Scientist: The surface this binder covers is a patch of strands and loops, mostly near the C-terminus of adenosylcobinamide kinase from Candidatus Borkfalkia. The design is a minibinder of 91 residues.

The target sequence: MLTLVIGGRSQGKIEFIRTQFGLSDAEIVSASQIDAYPSARALVHLEELVRERGGAALSALEEWLASEDRIVCCDEVGLGVVPVDRAEREYRDEVGKTLCALAARAERVYRVIAGIGQRIK

The starting binder: SEEDRREAEEMIRSLRELRRKLREEGASEELLDEVEFYIEVFEARKNVGLSAEEFSKRLERSGVMDQLSEEFKEAVRNSNNPALREFFLGQ

Computed backbone of the complex, before any changes:
Amino acid sequence: MLTLVIGGRSQGKIEFIRTQFGLSDAEIVSASQIDAYPSARALVHLEELVRERGGAALSALEEWLASEDRIVCCDEVGLGVVPVDRAEREYRDEVGKTLCALAARAERVYRVIAGIGQRIK
Amino acid sequence: SEEDRREAEEMIRSLRELRRKLREEGASEELLDEVEFYIEVFEARKNVGLSAEEFSKRLERSGVMDQLSEEFKEAVRNSNNPALREFFLGQ
């Protein structure tokens, strides 16, 4: 089972994951650190991995995603003012594509706003 | 509870009316987005069914109520809506 947790920056997504799924701090790691902690149950800050690898971010996680009961957390990048910088616009587009792909795969999707998590799939 | 959901619905309606009025008056996109953010917050309260106490704790922990713009506070003040003024301004 894949669960996707999304929401704007600083909306309380990590705390929501901890409480909703009863995870310890050791079970929650940055997506960029998965090679060091392959037994993690939740990967957070997927948007940072997308910034580093673009569309290859999902490819980097495919083996980990194949396991049971995985949770992925990602900022909804693109809220607010549209960047004038081409690289930042491309980054926003790539996060959006990544989130669309994950949302299609996930059995559950939550959106977190102001510390409040809603099931949207 | 059903009463908690009804309270959230009433606030959503009030905020939507405020947004409509502000849009007609030519308010900035930043102000309209701020109103929309709070509509989404109350929609989340409604959909989850949070009590007033649970909702207040989430808002306090998140810090969003400390970030109200002066433009938003003025808009609420001018709305003549007691529920909005009480919630956002403590009036």

How do they meet?

Colleague: The binder lays its second and third helices over the target's stretch from Ile113 to Gln118, and also reaches target Gln11 and Arg111. Every structure and outcome here is a computed prediction, with nothing measured at the bench.

Scientist: Does A44K/N47W/R58Y/V64T reduce how well the binder holds onto the target?

Colleague: Yes, the predicted hold is reduced, and the binder sits differently. Its Ala44 originally rests against target Ile116 and Gln118, whereas the new Lys44 and Tyr58 engage the target between Leu79 and Val82. Binder Trp47 and Thr64 lose their predecessors' contacts with target Gln118 and Ala114. No single change can be blamed, and the starting design remains our baseline for comparison.

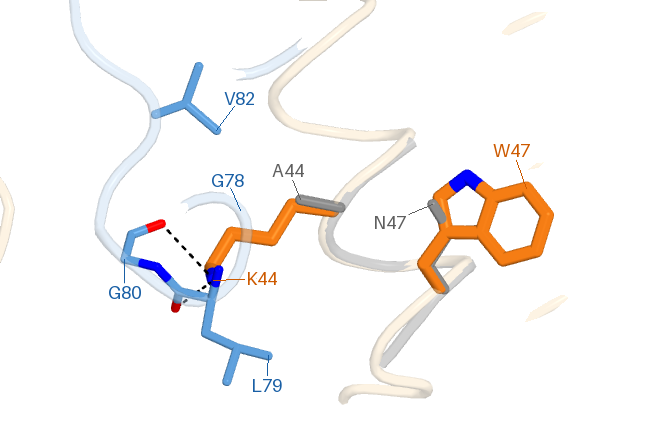
A44K/N47W near target Leu79, Gly80 and Val82, with the old binder laid onto the new pose, old side chains in gray, new ones in orange and target residues in blue. The close-ups each come from a single predicted structure, whose polar contacts are dashed; the text follows the consensus of the predictions, so the two can differ.

Scientist: If the E40L/E43D/F55V/L59Q mutant were made, would it lose grip?

Colleague: Yes, its grip is expected to loosen greatly, and no reliable binding position emerges. In the baseline, binder Glu40 forms a salt bridge with target Arg111, and binder Phe55 covers target Ile116. Losing that charge and that ring may matter, since the other replaced residues only graze the target.

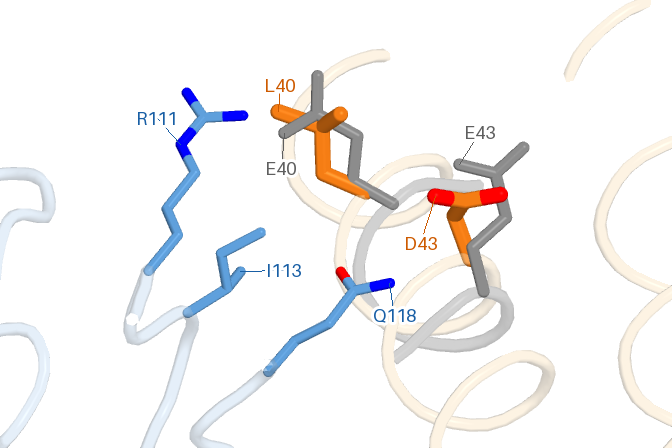
E40L/E43D beside target Arg111, Ile113 and Gln118.

Scientist: Is F37L harmful or helpful?

Colleague: Harmful, by the prediction. Binder Phe37 lies against both Gln11 and Ile113 of the target, while leucine keeps only Ile113. A broad ring probably spans these separate stretches of chain better than a shorter, branched side chain.

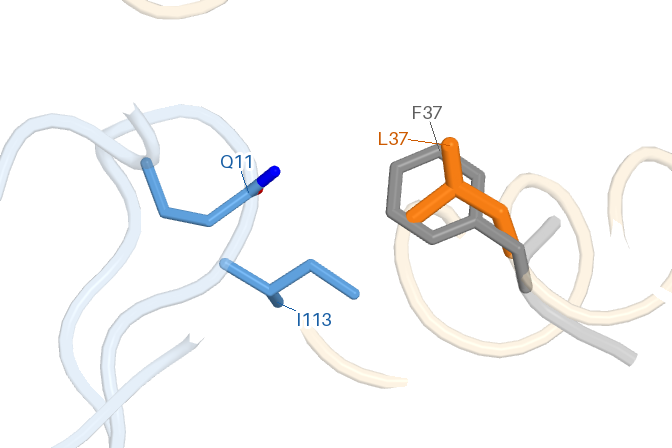
F37L beside target Gln11 and Ile113.

Scientist: Does V48L weaken the binder's hold?

Colleague: Yes, the modelled hold is much reduced. Binder Val48, on the second helix, just brushes target Ile116, Gly117 and Gln118. With leucine, the binder cannot be placed with any certainty, so a light contact may not mean there is spare room.

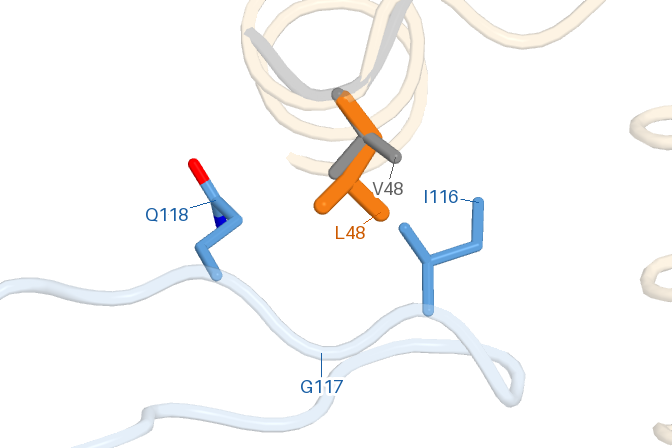
V48L laid onto the earlier design's pose, near target Ile116, Gly117 and Gln118.

Scientist: Would a V48R mutant lose grip?

Colleague: Yes, its predicted grip loosens sharply, again without a trustworthy arrangement. Arginine and leucine differ chemically but are both longer than valine, which suggests that size or shape is the constraint beside target Gly117.

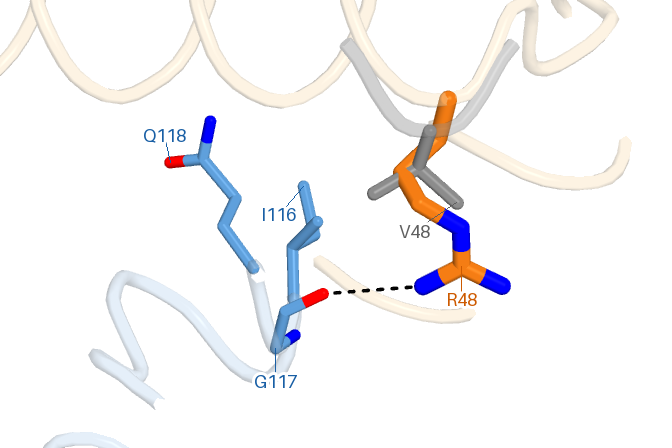
V48R with target Ile116, Gly117 and Gln118.

Scientist: Is V41M/N47H harmful or helpful?

Colleague: Very harmful, as computed, and where it binds is unclear. In the baseline, binder Val41 nestles against target Ile113 and Ala114, and binder Asn47 hydrogen bonds to target Gln118. Methionine might crowd the first site, or histidine miss the bond at the second.

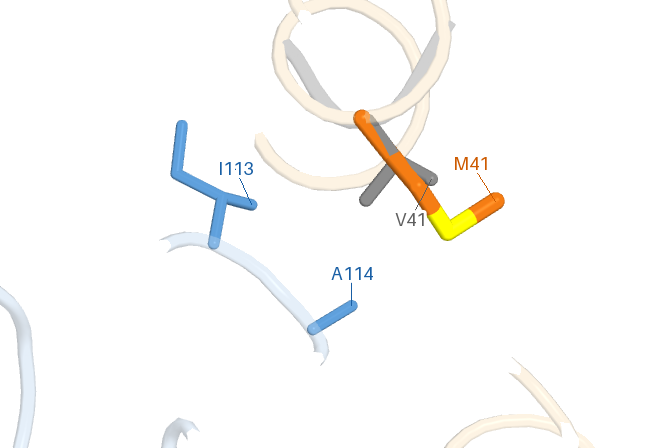
V41M beside target Ile113 and Ala114.

Scientist: Does E40A/L50V reduce the hold on the target?

Colleague: Yes, the expected hold falls steeply, leaving no convincing complex. Alanine cannot reproduce binder Glu40's salt bridge to target Arg111, and shortening Leu50, in a binder loop, may uncover target Ile116. Either loss could be responsible.

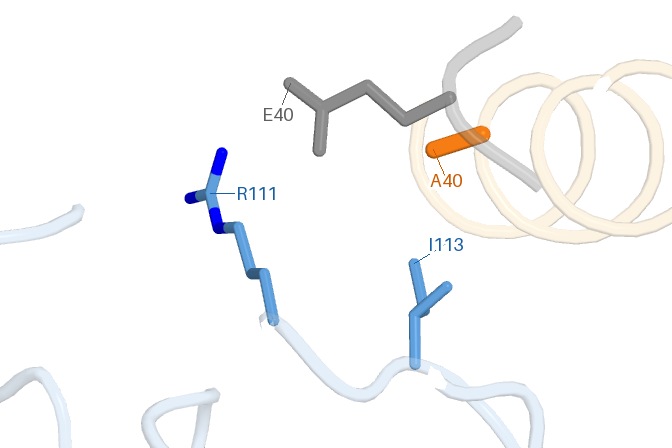
E40A beside target Arg111 and Ile113.

Scientist: If the F37Y mutant were made, would it lose grip?

Colleague: No, its grip is predicted to tighten, and it becomes the baseline. Binder Tyr37 keeps the ring against target Gln11 and Ile113 and adds a hydrogen bond to Gln11. Tyrosine is phenylalanine with a hydroxyl, so the likely benefit is a polar partner for the glutamine with the packing preserved.

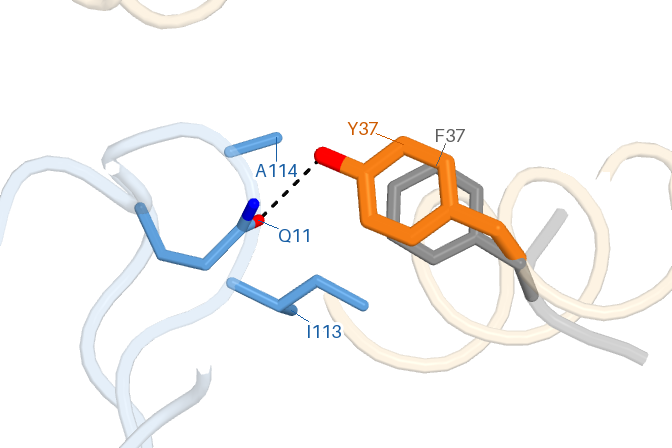
F37Y with target Gln11, Ile113 and Ala114.

Scientist: Is Y37F/V41L/R58A/V64I harmful or helpful?

Colleague: Strongly harmful, in the prediction. Binder Phe37 gives up the hydrogen bond to target Gln11, while binder Leu41 and Ala58 lose touch with target Ala114 and Gly115, respectively. Binder Ile64 still meets Ala114. Elsewhere, binder Val48 and Arg61 stop resting on target Gln118 and Glu15, so the damage may be cumulative.

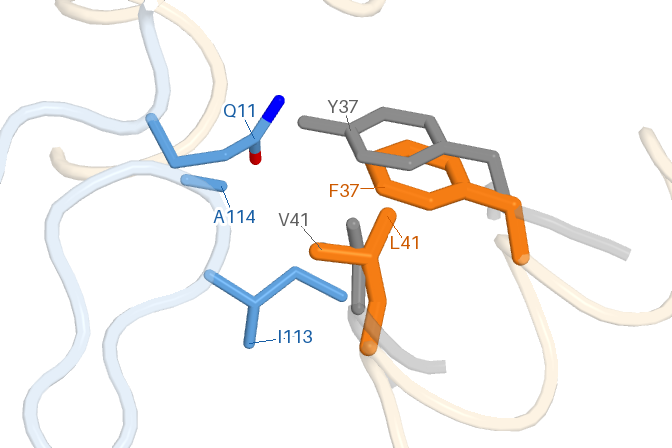
Y37F/V41L beside target Gln11, Ile113 and Ala114.

Scientist: Does Y37Q/A44K/R45F/R58Y lessen the binder's hold?

Colleague: Yes, the computed hold is far weaker, with no dependable placement. The binder loses the ring that spans target Gln11 and Ile113, and puts a long lysine where its small Ala44 fits against target Ile116 and Gln118. Both are plausible causes, though neither is isolated.

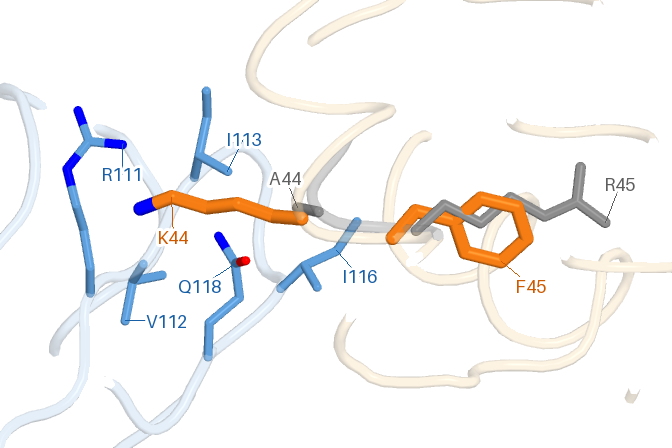
A44K/R45F laid onto the earlier design's pose, near target Ile113, Ile116 and Gln118.

Scientist: Would an E40Y/R61E mutant lose grip?

Colleague: Yes, its modelled grip loosens. Binder Tyr40 only skims target Ile113, with the salt bridge to target Arg111 gone. Binder Glu61 loses the arginine's contact with target Glu15, perhaps because like charges repel.

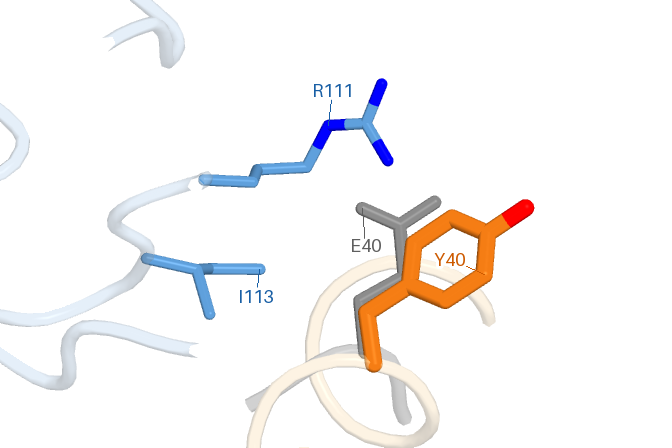
E40Y beside target Arg111 and Ile113.

Scientist: Is N47Y harmful or helpful?

Colleague: Harmful, going by the prediction. Binder Tyr47 leans on target Gln118 and hydrogen bonds to the backbone of target Arg119. However, the asparagine's hydrogen bond to Gln118 disappears, as does binder Val48's packing there. The new contacts apparently don't repay those losses.

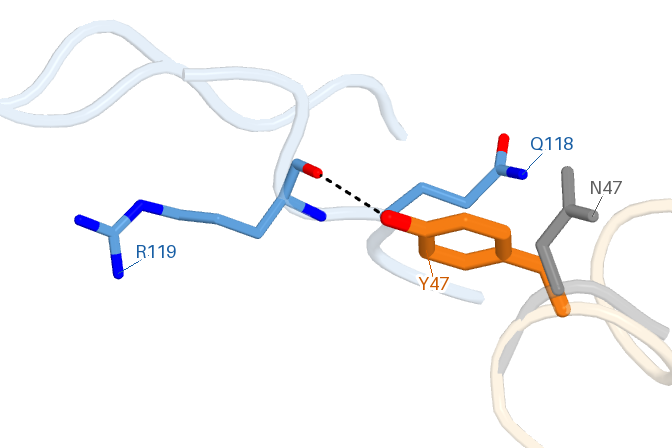
N47Y beside target Gln118 and Arg119.

Scientist: Does Y38W/L59V/N81D/A83E reduce how well the binder holds on?

Colleague: No, the predicted hold becomes firmer, and all four changes enter the baseline. The contacts don't explain why. Binder residue 59 only grazes target Ala114, as leucine or valine, and the other positions make no lasting contact before or after.

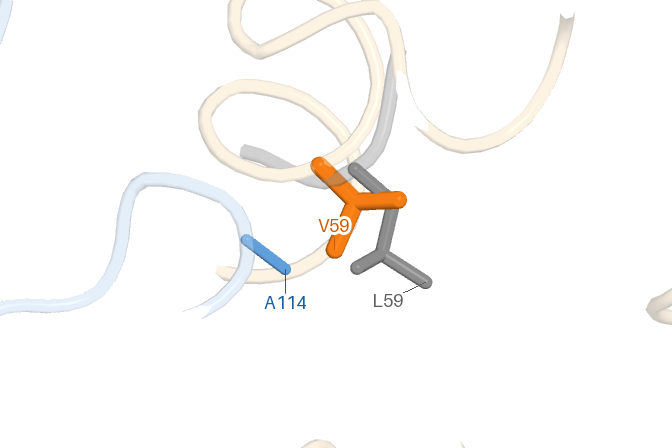
L59V near target Ala114.

Scientist: If the R58I/Q67N mutant were made, would it lose grip?

Colleague: No, its grip is expected to tighten, so both changes join the baseline. Binder Ile58, on the third helix, covers target Gly115 and Ile116 as arginine does, and a hydrophobic side chain may suit that nonpolar spot better. Binder residue 67 stays off the target, though its contribution can't be excluded. The gain comes despite binder Arg61 losing a salt bridge to target Glu15.

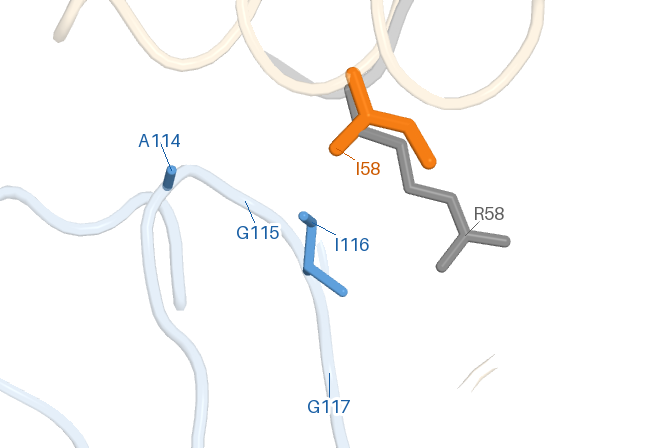
R58I with target Ala114, Gly115, Ile116 and Gly117.

Scientist: Is R45A harmful or helpful?

Colleague: Neither, apparently. Predicted binding is about the same, and the baseline keeps Arg45. Either side chain just brushes target Ile116. The salt bridge between binder Arg61 and target Glu15 returns without evident benefit, suggesting that it matters little.

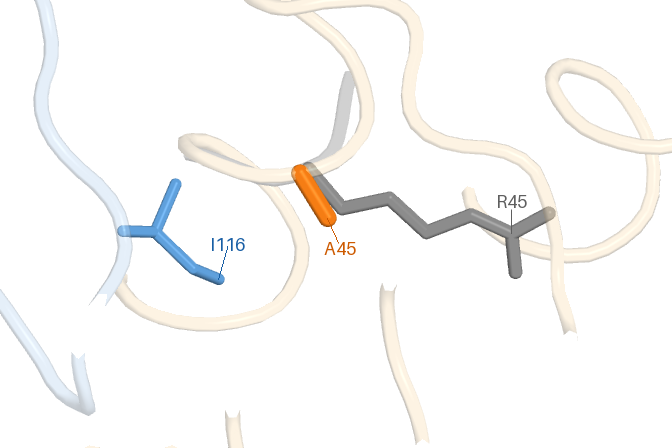
R45A near target Ile116.

Scientist: Does Y37Q/S62T weaken the hold?

Colleague: Yes, the modelled hold drops greatly, and the binder's position becomes uncertain. Glutamine can hydrogen bond, but lacks the ring that binder Tyr37 sets against target Gln11 and Ile113. Threonine also adds a methyl group where binder Ser62 meets target Ala114, which may crowd that loop.

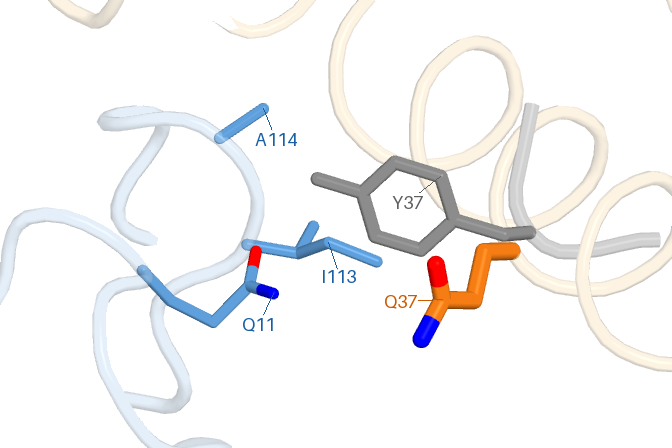
Y37Q with target Gln11, Ile113 and Ala114.

Scientist: Would a Y37N/S62F mutant lose grip?

Colleague: Yes, its computed grip loosens severely, with no credible fit. The binder again loses its ring at 37, and now carries a much bulkier residue at the position facing target Ala114. Both mutants alter 37 and 62 together, so the effects can't be separated.

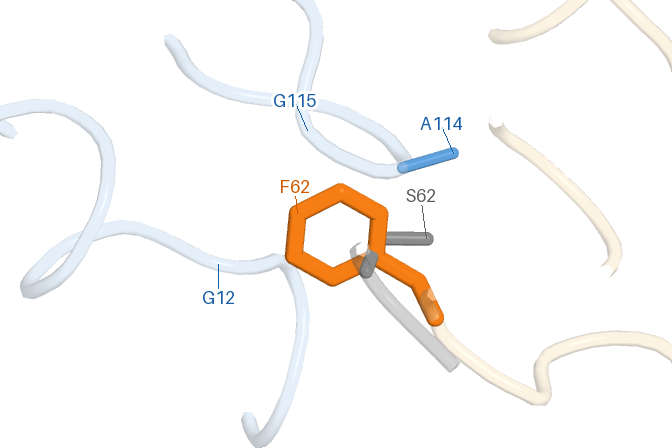
S62F near target Gly12, Ala114 and Gly115.

Scientist: Is Y37F/E40Q harmful or helpful?

Colleague: Very harmful, as predicted. Binder Phe37 keeps target Ile113 but loses both packing and hydrogen bonding with target Gln11. Binder Glu40 only skims Ile113 in this baseline, as does glutamine. That points toward the missing hydroxyl, though the lost charge may contribute. Binder Arg61 regains its salt bridge to target Glu15, which doesn't rescue the mutant.

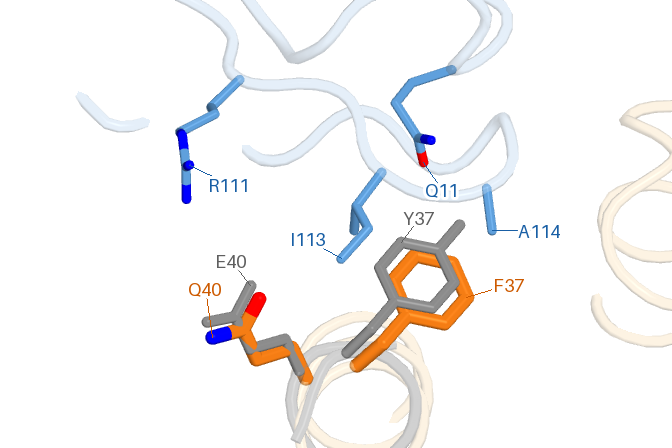
Y37F/E40Q with target Gln11, Arg111, Ile113 and Ala114.

Scientist: Does Y37I/V41G/A44V/V59F reduce the binder's hold?

Colleague: Yes, the expected hold is far weaker, and no clear bound arrangement remains. The binder loses its Tyr37 ring and the Val41 side chain that meets target Ile113 and Ala114. Glycine may also destabilize the helix, and the larger residues at binder positions 44 and 59 may crowd the interface.

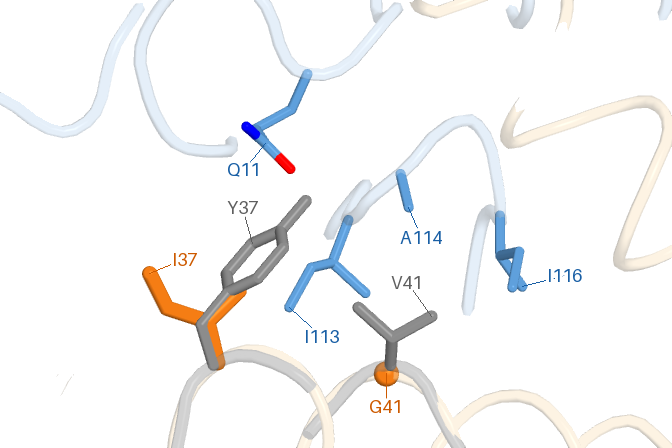
Y37I/V41G laid onto the earlier design's pose, near target Gln11, Ile113, Ala114 and Ile116.

Scientist: Which design comes out best overall?

Colleague: The one carrying F37Y/Y38W/R58I/L59V/Q67N/N81D/A83E. It is predicted to bind far better than the starting design, with a confidently modelled interface.

Its sequence: SEEDRREAEEMIRSLRELRRKLREEGASEELLDEVEYWIEVFEARKNVGLSAEEFSKIVERSGVMDNLSEEFKEAVRNSNDPELREFFLGQ

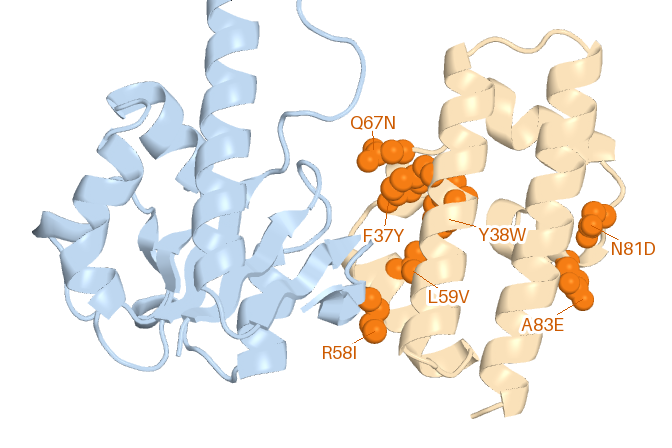
The whole final complex, with the target pale blue, the binder pale orange and side chains that differ from the start as orange spheres.

Scientist: So what does this target want from a binder?

Colleague: The predictions favor a close, largely nonpolar cover over target Ile113 through Ile116, supplied by binder Val41, Ala44, Leu50, Phe55, Ile58, Ser62 and Val64. Hydrogen bonds flank it, from binder Tyr37 to target Gln11 and from binder Asn47 to target Gln118.

The clearest preferences come from single changes in the binder: an aromatic ring with a hydroxyl at 37, the small amide of asparagine over tyrosine at 47, and compact valine over longer side chains at 48. The rest is less certain, because those changes come in groups. There the predictions favor keeping Glu40 and a hydrophobic residue of isoleucine's size at 58, and they argue against shrinking Leu50 or Phe55, resizing Val41, or adding bulk at Ala44 or Ser62.